The surface that this minibinder covered on its target, a SnoaL-like domain-containing protein, was a pocket lined by β-strands and bordered by helices and loops. The binder, 66 residues long, laid its third and fourth helices along the rim and reached inside with its C-terminal tail.

Target sequence: MTATQAPTGLYAEVQHFYARQMQLMDRRDFEAFAATFTEDGEFSHTPGQLARTRTGIVTELREFHKRFDQDPVVRRHWFNMIVVEPQQDGSLRTTFYAHVVNTRPGTGTQLGPSCTVTDVLVRVDGALLNASRQVRQDRLLLEP

Starting binder: MLEKIREMAKELGSEFDDIVDNIDSMTYSELQIKYFAGKGEAYLLLYEVEKYLEKKNGISYFSAYI

Backbone model:
Amino acid sequence: MTATQAPTGLYAEVQHFYARQMQLMDRRDFEAFAATFTEDGEFSHTPGQLARTRTGIVTELREFHKRFDQDPVVRRHWFNMIVVEPQQDGSLRTTFYAHVVNTRPGTGTQLGPSCTVTDVLVRVDGALLNASRQVRQDRLLLEP
Amino acid sequence: MLEKIREMAKELGSEFDDIVDNIDSMTYSELQIKYFAGKGEAYLLLYEVEKYLEKKNGISYFSAYI
């Protein structure tokens, strides 16, 4: 039995993928962020919302971030508690907790949204890409 | 806050005309589906709706683009 795979195992690769991906988001490099999705990738971030394709994802992110045009906030996305489940078709299903931390000059550091996320990751030419992301904000569990 | 929402809704188009009439009777999820599905151009209005609901209900409604 070969249970001792060294430091570049699948879990570490997935962690690095998300670390890079979300630092792109936090830098607001939306084209580079969208390039971590497949060309036809899907991003469902709130009820009733679905951004499709790299171009669609960039458009949605630019529109969303207009709310920050006169709001000097530093946003950090934190993905934690990641479970990786290889699928029969070679894709990876990941589930994890996500939260955003917002820091502003006047109010300091505050917790923003807290979420669970389900992703599908695929390999394209050896590299991991996001085929889909489905985000569920915790506040929706409290709706009547 | 409602007057700002009404003014912005008027500027965006007729599909938003009744949002103020529904904002207190619909859940956030229902408002998202009815008014904001596929409507990235309305995200500044959505931000005002989220702020209104947060004040009304005491919990954060901000969309998480994660």
């Amino acid at each position: 039995m070969t249970a001792t795979q060294a430091p570049t195992g699948l879990y570490a690769e997935v962690q690095h993928f998300y670390a890079r991906q979300m630092q792109l988001m936090d830098r607001r490099d939306f084209e580079a962020f969208a390039a971590t999705f497949t060309e036809d990738g899907e991003f469902s971030h709130t009820p009733g919302q679905l951004a499709r394709t790299r171009t669609g994802i960039v458009t949605e992110l630019r529109e969303f971030h207009k709310r920050f045009d006169q709001d000097p906030v530093v946003r950090r996305h934190w993905f934690n508690m990641i479970v990786v489940e290889p699928q029969q078709d070679g894709s990876l299903r990941t589930t994890f907790y996500a939260h955003v931390v917002n820091t502003r000059p006047g109010t300091g550091t505050q917790l923003g949204p807290s979420c669970t996320v389900t992703d599908v990751l695929v390999r394209v030419d050896g590299a991991l890409l996001n085929a889909s992301r489905q985000v569920r904000q915790d506040r929706l569990l409290l709706e009547p | 806050m409602l007057e700002k929402i009404r003014e912005m809704a008027k500027e965006l188009g007729s599909e938003f005309d009744d949002i103020v009439d529904n904002i207190d009777s619909m859940t956030y999820s229902e408002l998202q589906i009815k008014y904001f599905a596929g409507k990235g151009e309305a995200y500044l209005l959505l931000y005002e709706v989220e702020k209104y609901l947060e004040k009304k209900n005491g919990i954060s409604y901000f969309s998480a683009y994660i």

All structures and binding outcomes here came from prediction, and none was measured.

The first round made Q32H in the binder's third helix, where Gln32 had rested against target Thr46 and hydrogen-bonded to Gln49. The mutation was predicted to be helpful and entered the parent sequence. His32 lay against both target residues without that hydrogen bond, so the flat ring may have fitted this edge better than a flexible amide.

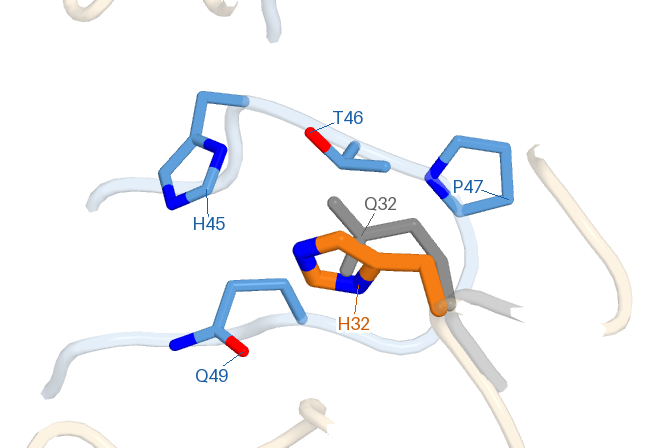
Q32H beside target Thr46, Pro47 and Gln49, with the old side chain in gray, the new one in orange and target residues in blue. Here and below, any dashes link polar atoms that lie close in one sampled model; the text counts only contacts that most of the models share.

In the same helix, Y28I replaced a tyrosine that contacted target Leu140 and made a backbone hydrogen bond to Glu143. This variant was inferior by the score. Ile28 only grazed target Arg139 and Glu143, which suggested that a short, branched side chain could not span the distance the ring had covered.

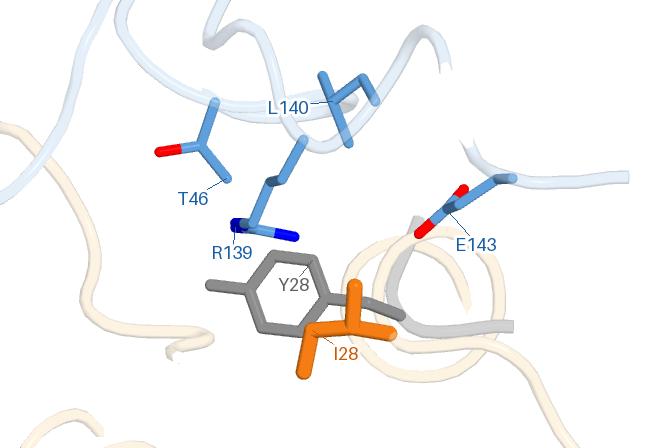
Y28I with target Arg139, Leu140 and Glu143.

I66D altered the binder's terminal residue, which sat among target Phe79, Ala98, Cys115 and Val135 and made a backbone hydrogen bond to Arg133. The predicted effect was strongly negative. The binder could no longer be placed reliably, probably because burying a charged side chain in such a nonpolar pocket costs too much.

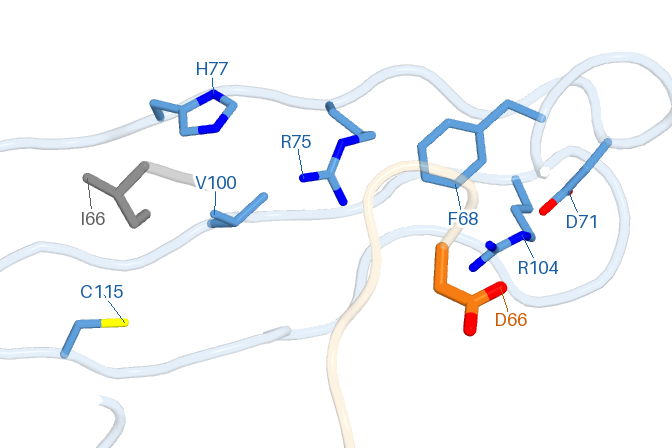
I66D overlaid on the parent's pose, near target Arg75, His77, Val100 and Cys115.

Next came A37W, in the loop between the third and fourth helices, where the alanine lightly brushed target Gly48 and Gln49. It was predicted to be very harmful. No dependable complex emerged, and a plausible reading is that an indole had no room so close to the target's backbone.

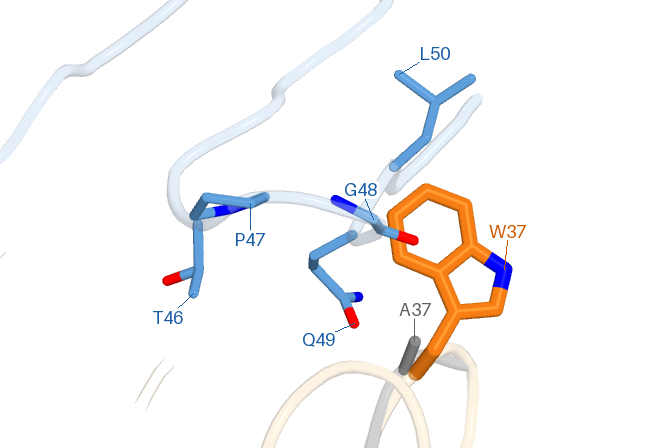
A37W superimposed on the parent's pose, beside target Pro47, Gly48 and Gln49.

With I66L the run returned to the isoleucine lodged against the target's strands. The change was predicted to be neutral, and the parent sequence kept Ile66. Leucine preserved the same pocket contacts and added target His77. Taken with the aspartate result, this implied that hydrophobic character mattered more here than exact branching.

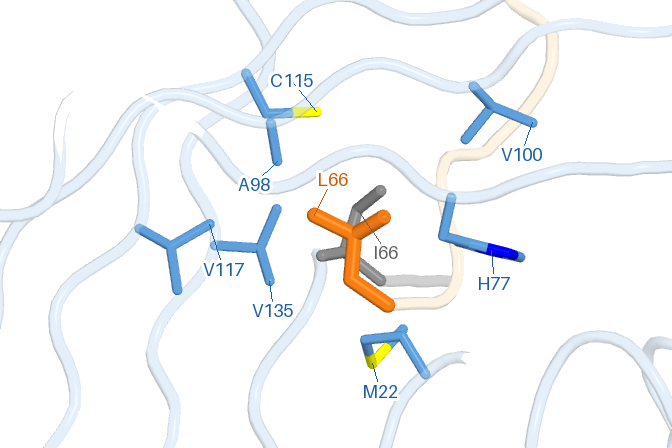
I66L among target His77, Ala98, Cys115 and Val135.

L46Y, in the fourth helix, changed a leucine that had only marginal contact with target Arg67. By the score it was far inferior, and no credible binding mode was found. So faint a contact did not explain the loss, although the larger ring may have disturbed the binder's own fold.

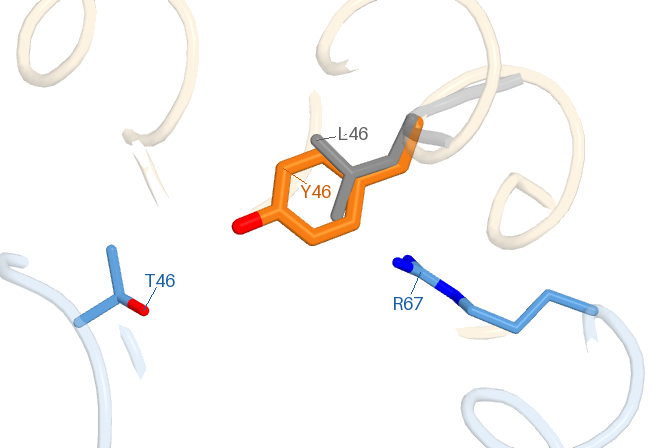
L46Y laid onto the parent's pose, with target Thr46 and Arg67.

The following round tried G40P, in the loop leading into the fourth helix, where the glycine scarcely reached target Glu63. Its predicted effect was positive, and it joined His32 in the parent sequence. Pro40 settled against Thr59, Glu60 and Glu63 on a target helix. The ring probably filled an empty patch, and it may also have stiffened the loop.

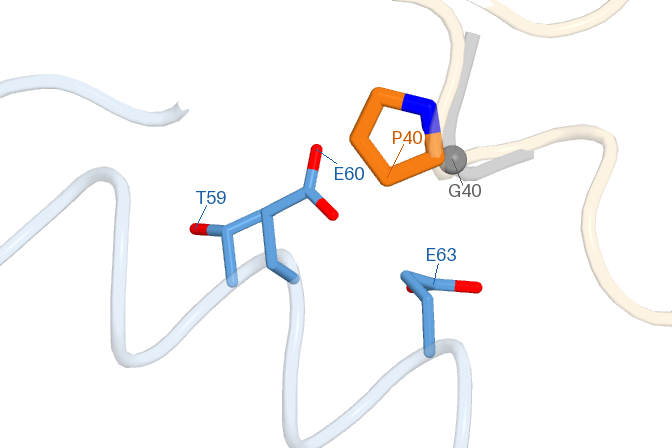
G40P next to target Thr59, Glu60 and Glu63.

S60P put a proline at the base of the tail, where the serine had skimmed target Arg139. It was predicted to be harmless but was not retained. Pro60 stayed just as peripheral, and although binder Phe62 lost contact with target Arg67 and Phe68, that apparently mattered little.

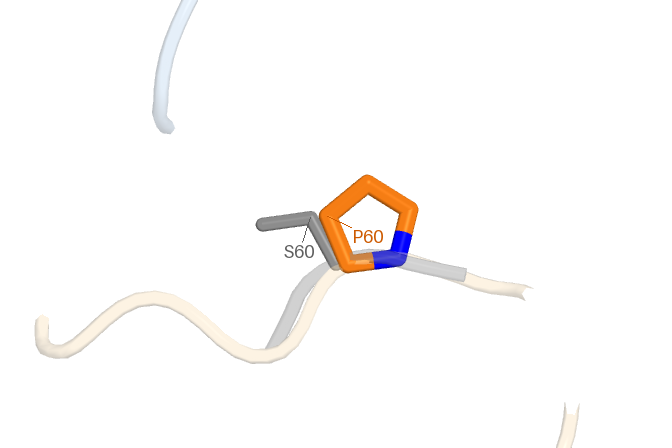
S60P, with no target residue near enough to be drawn.

Back in the third helix, I33W enlarged a residue that leaned on target Pro47. The mutation was predicted to be deleterious. Trp33 touched target Pro47 and Gly48 and hydrogen-bonded to the Pro47 backbone, while binder His32 shifted from target Thr46 to Pro47. That shift may have offset the gains, but the contacts gave no clear explanation.

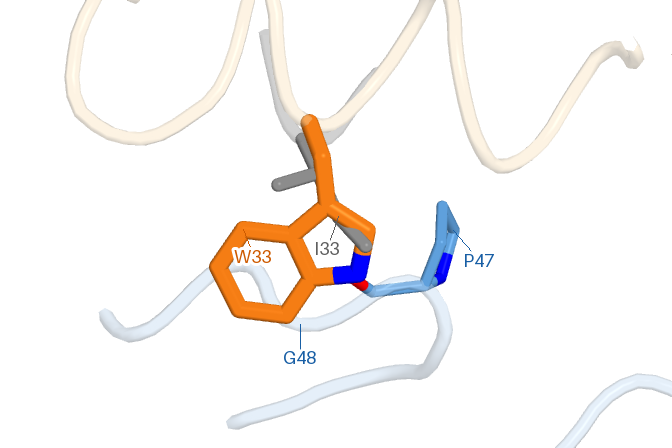
I33W beside target Pro47 and Gly48.

F62M exchanged a tail phenylalanine that lay among target Phe64, Arg67, Phe68 and Pro113. The variant was level with the parent sequence by the score and was set aside. Met62 kept only target Phe68, so the ring's other contacts seemed to have contributed little net benefit.

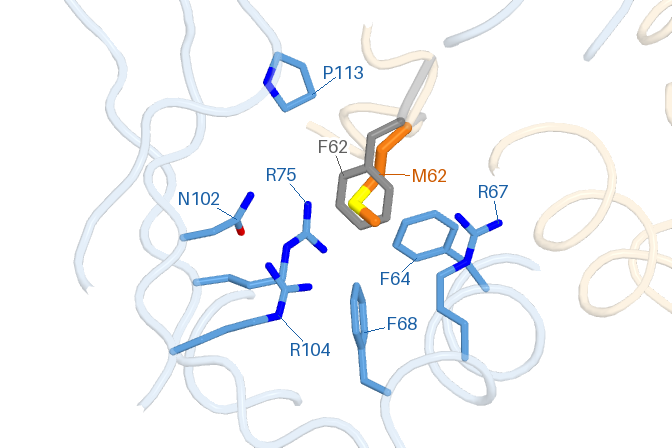
F62M amid target Phe64, Arg67, Phe68 and Pro113.

E41K reversed the charge of a loop residue at the fringe of target Glu63. The predicted effect was negligible, and Glu41 stayed. Lys41 also remained at the fringe and formed no salt bridge, presumably leaving either charge mostly in solvent.

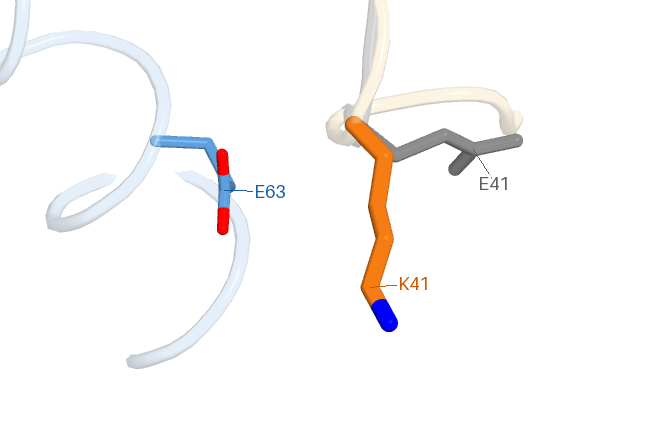
E41K near target Glu63.

Y65A removed a tail ring that contacted target His45, Leu61 and Phe64; the tyrosine also hydrogen-bonded to His45 and, through its backbone, to His77. The truncation was predicted to be neutral and was not carried forward. Ala65 still met target His45 and Phe64. Those contacts may have sufficed, though it was unclear why losing the others cost so little.

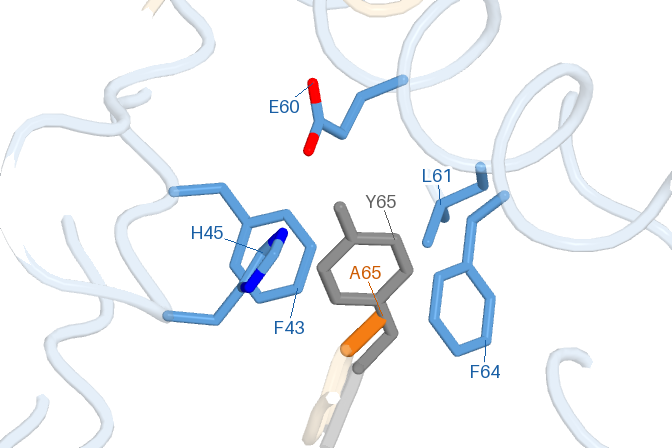
Y65A with target His45, Leu61 and Phe64.

In the fourth helix, L44F replaced a leucine resting on target Lys66 and Arg67. It was predicted to be severely deleterious, leaving no trustworthy arrangement of the two chains. Leucine probably fitted the aliphatic stems of those side chains in a way that a broader, rigid ring could not.

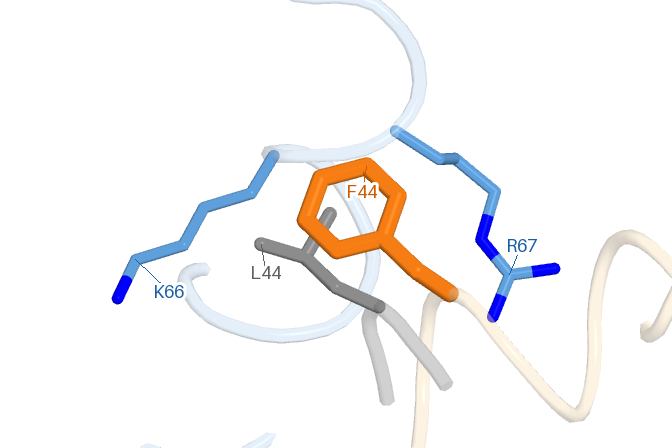
L44F overlaid on the parent's pose, beside target Lys66 and Arg67.

F62E revisited the phenylalanine surrounded by target Phe64, Arg67, Phe68 and Pro113. This mutation was predicted to be highly beneficial and became part of the parent sequence. Glu62 kept target Pro113, formed a salt bridge with Arg75, hydrogen-bonded to Asn102 and made a backbone hydrogen bond to Gln137. Binder Ser60 and Ala64 also gained backbone hydrogen bonds, to target Arg139 and Gln137 respectively. The carboxylate likely satisfied polar groups in the pocket that neither phenylalanine nor methionine could pair with.

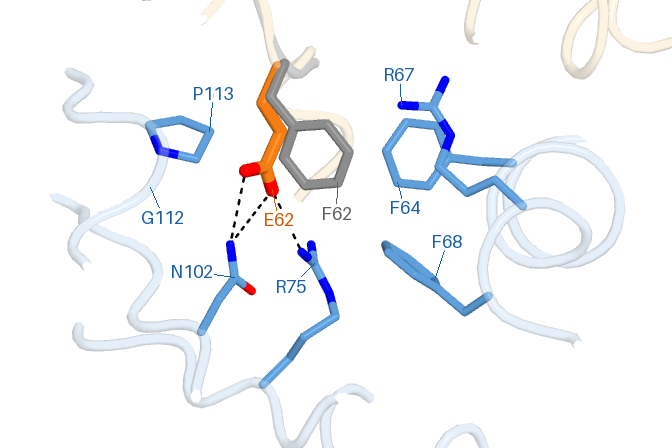
F62E among target Phe68, Arg75, Asn102 and Pro113.

Y43S shortened a fourth-helix tyrosine that hydrogen-bonded to target Gln49 and Glu60 and lay across Glu60, Glu63 and Phe64. The predicted effect was negative. Ser43 reached only target Glu63, touching it and hydrogen-bonding to its backbone. A hydroxyl without the ring was apparently too short to bridge the target's strand and helix.

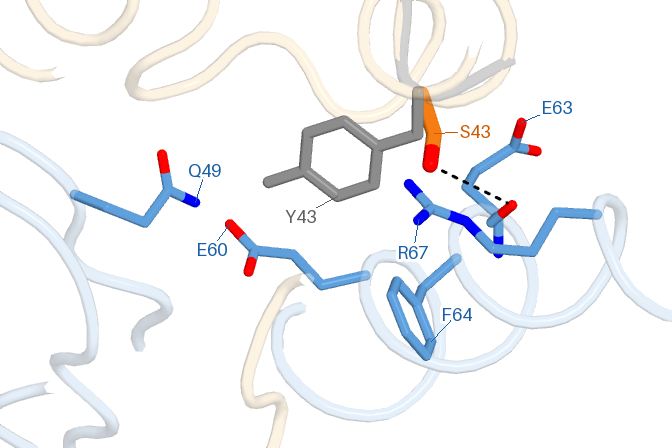
Y43S with target Gln49, Glu60, Glu63 and Phe64.

S29E changed a third-helix serine that touched target Pro47 and held Glu143 through side-chain and backbone hydrogen bonds. It was predicted to be harmful. Glu29 formed a salt bridge with target Arg139 and contacted Leu140, but the serine's interactions vanished, and binder Tyr28 lost its hold on target Leu140 and Glu143. The new ion pair probably did not repay the disrupted network.

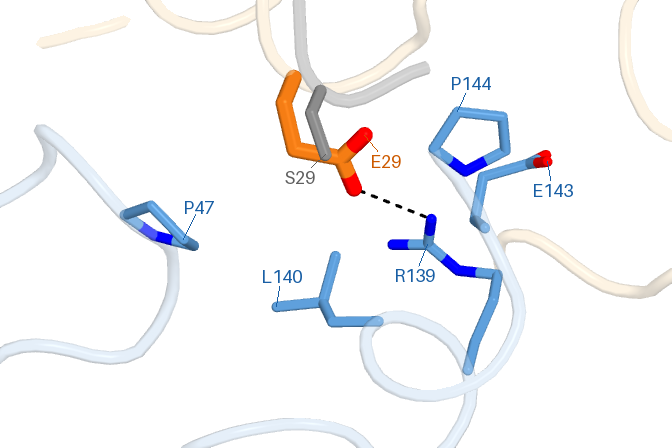
S29E near target Pro47, Arg139, Leu140 and Glu143.

The best design overall carried Q32H, G40P and F62E. It was far superior to the start by the score, and its interface was predicted with confidence.

Final binder: MLEKIREMAKELGSEFDDIVDNIDSMTYSELHIKYFAGKPEAYLLLYEVEKYLEKKNGISYESAYI

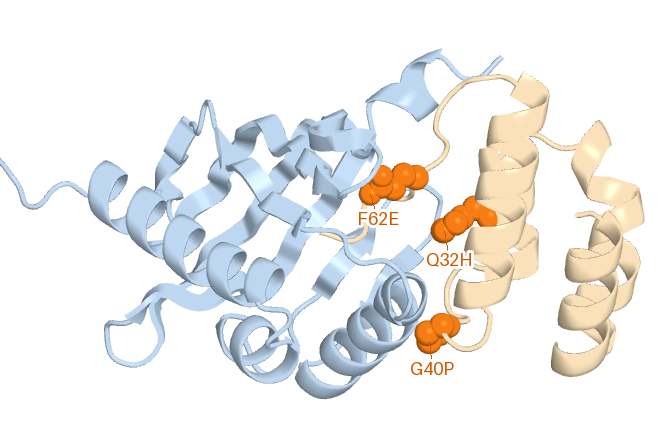
The whole final complex, with the target in pale blue, the binder in pale orange and the side chains changed by Q32H, G40P and F62E as orange spheres.

Inside this target's pocket, the predictions favored a binder tail with two kinds of side chain: a glutamate at position 62 to meet target Arg75 and Asn102, and an aliphatic isoleucine or leucine at 66. Along the target's helix they favored proline at binder position 40, tyrosine at 43 and leucine at 44. Near target Pro47 and Glu143, they preferred tyrosine at binder position 28, a small hydrogen-bonding serine at 29 and histidine at 32. Binder positions 41, 60 and 65 tolerated the substitutions tried. The changes to avoid were an acidic side chain at 66 or 29, smaller residues at 28 or 43, and bulky aromatics at 33, 37, 44 or 46.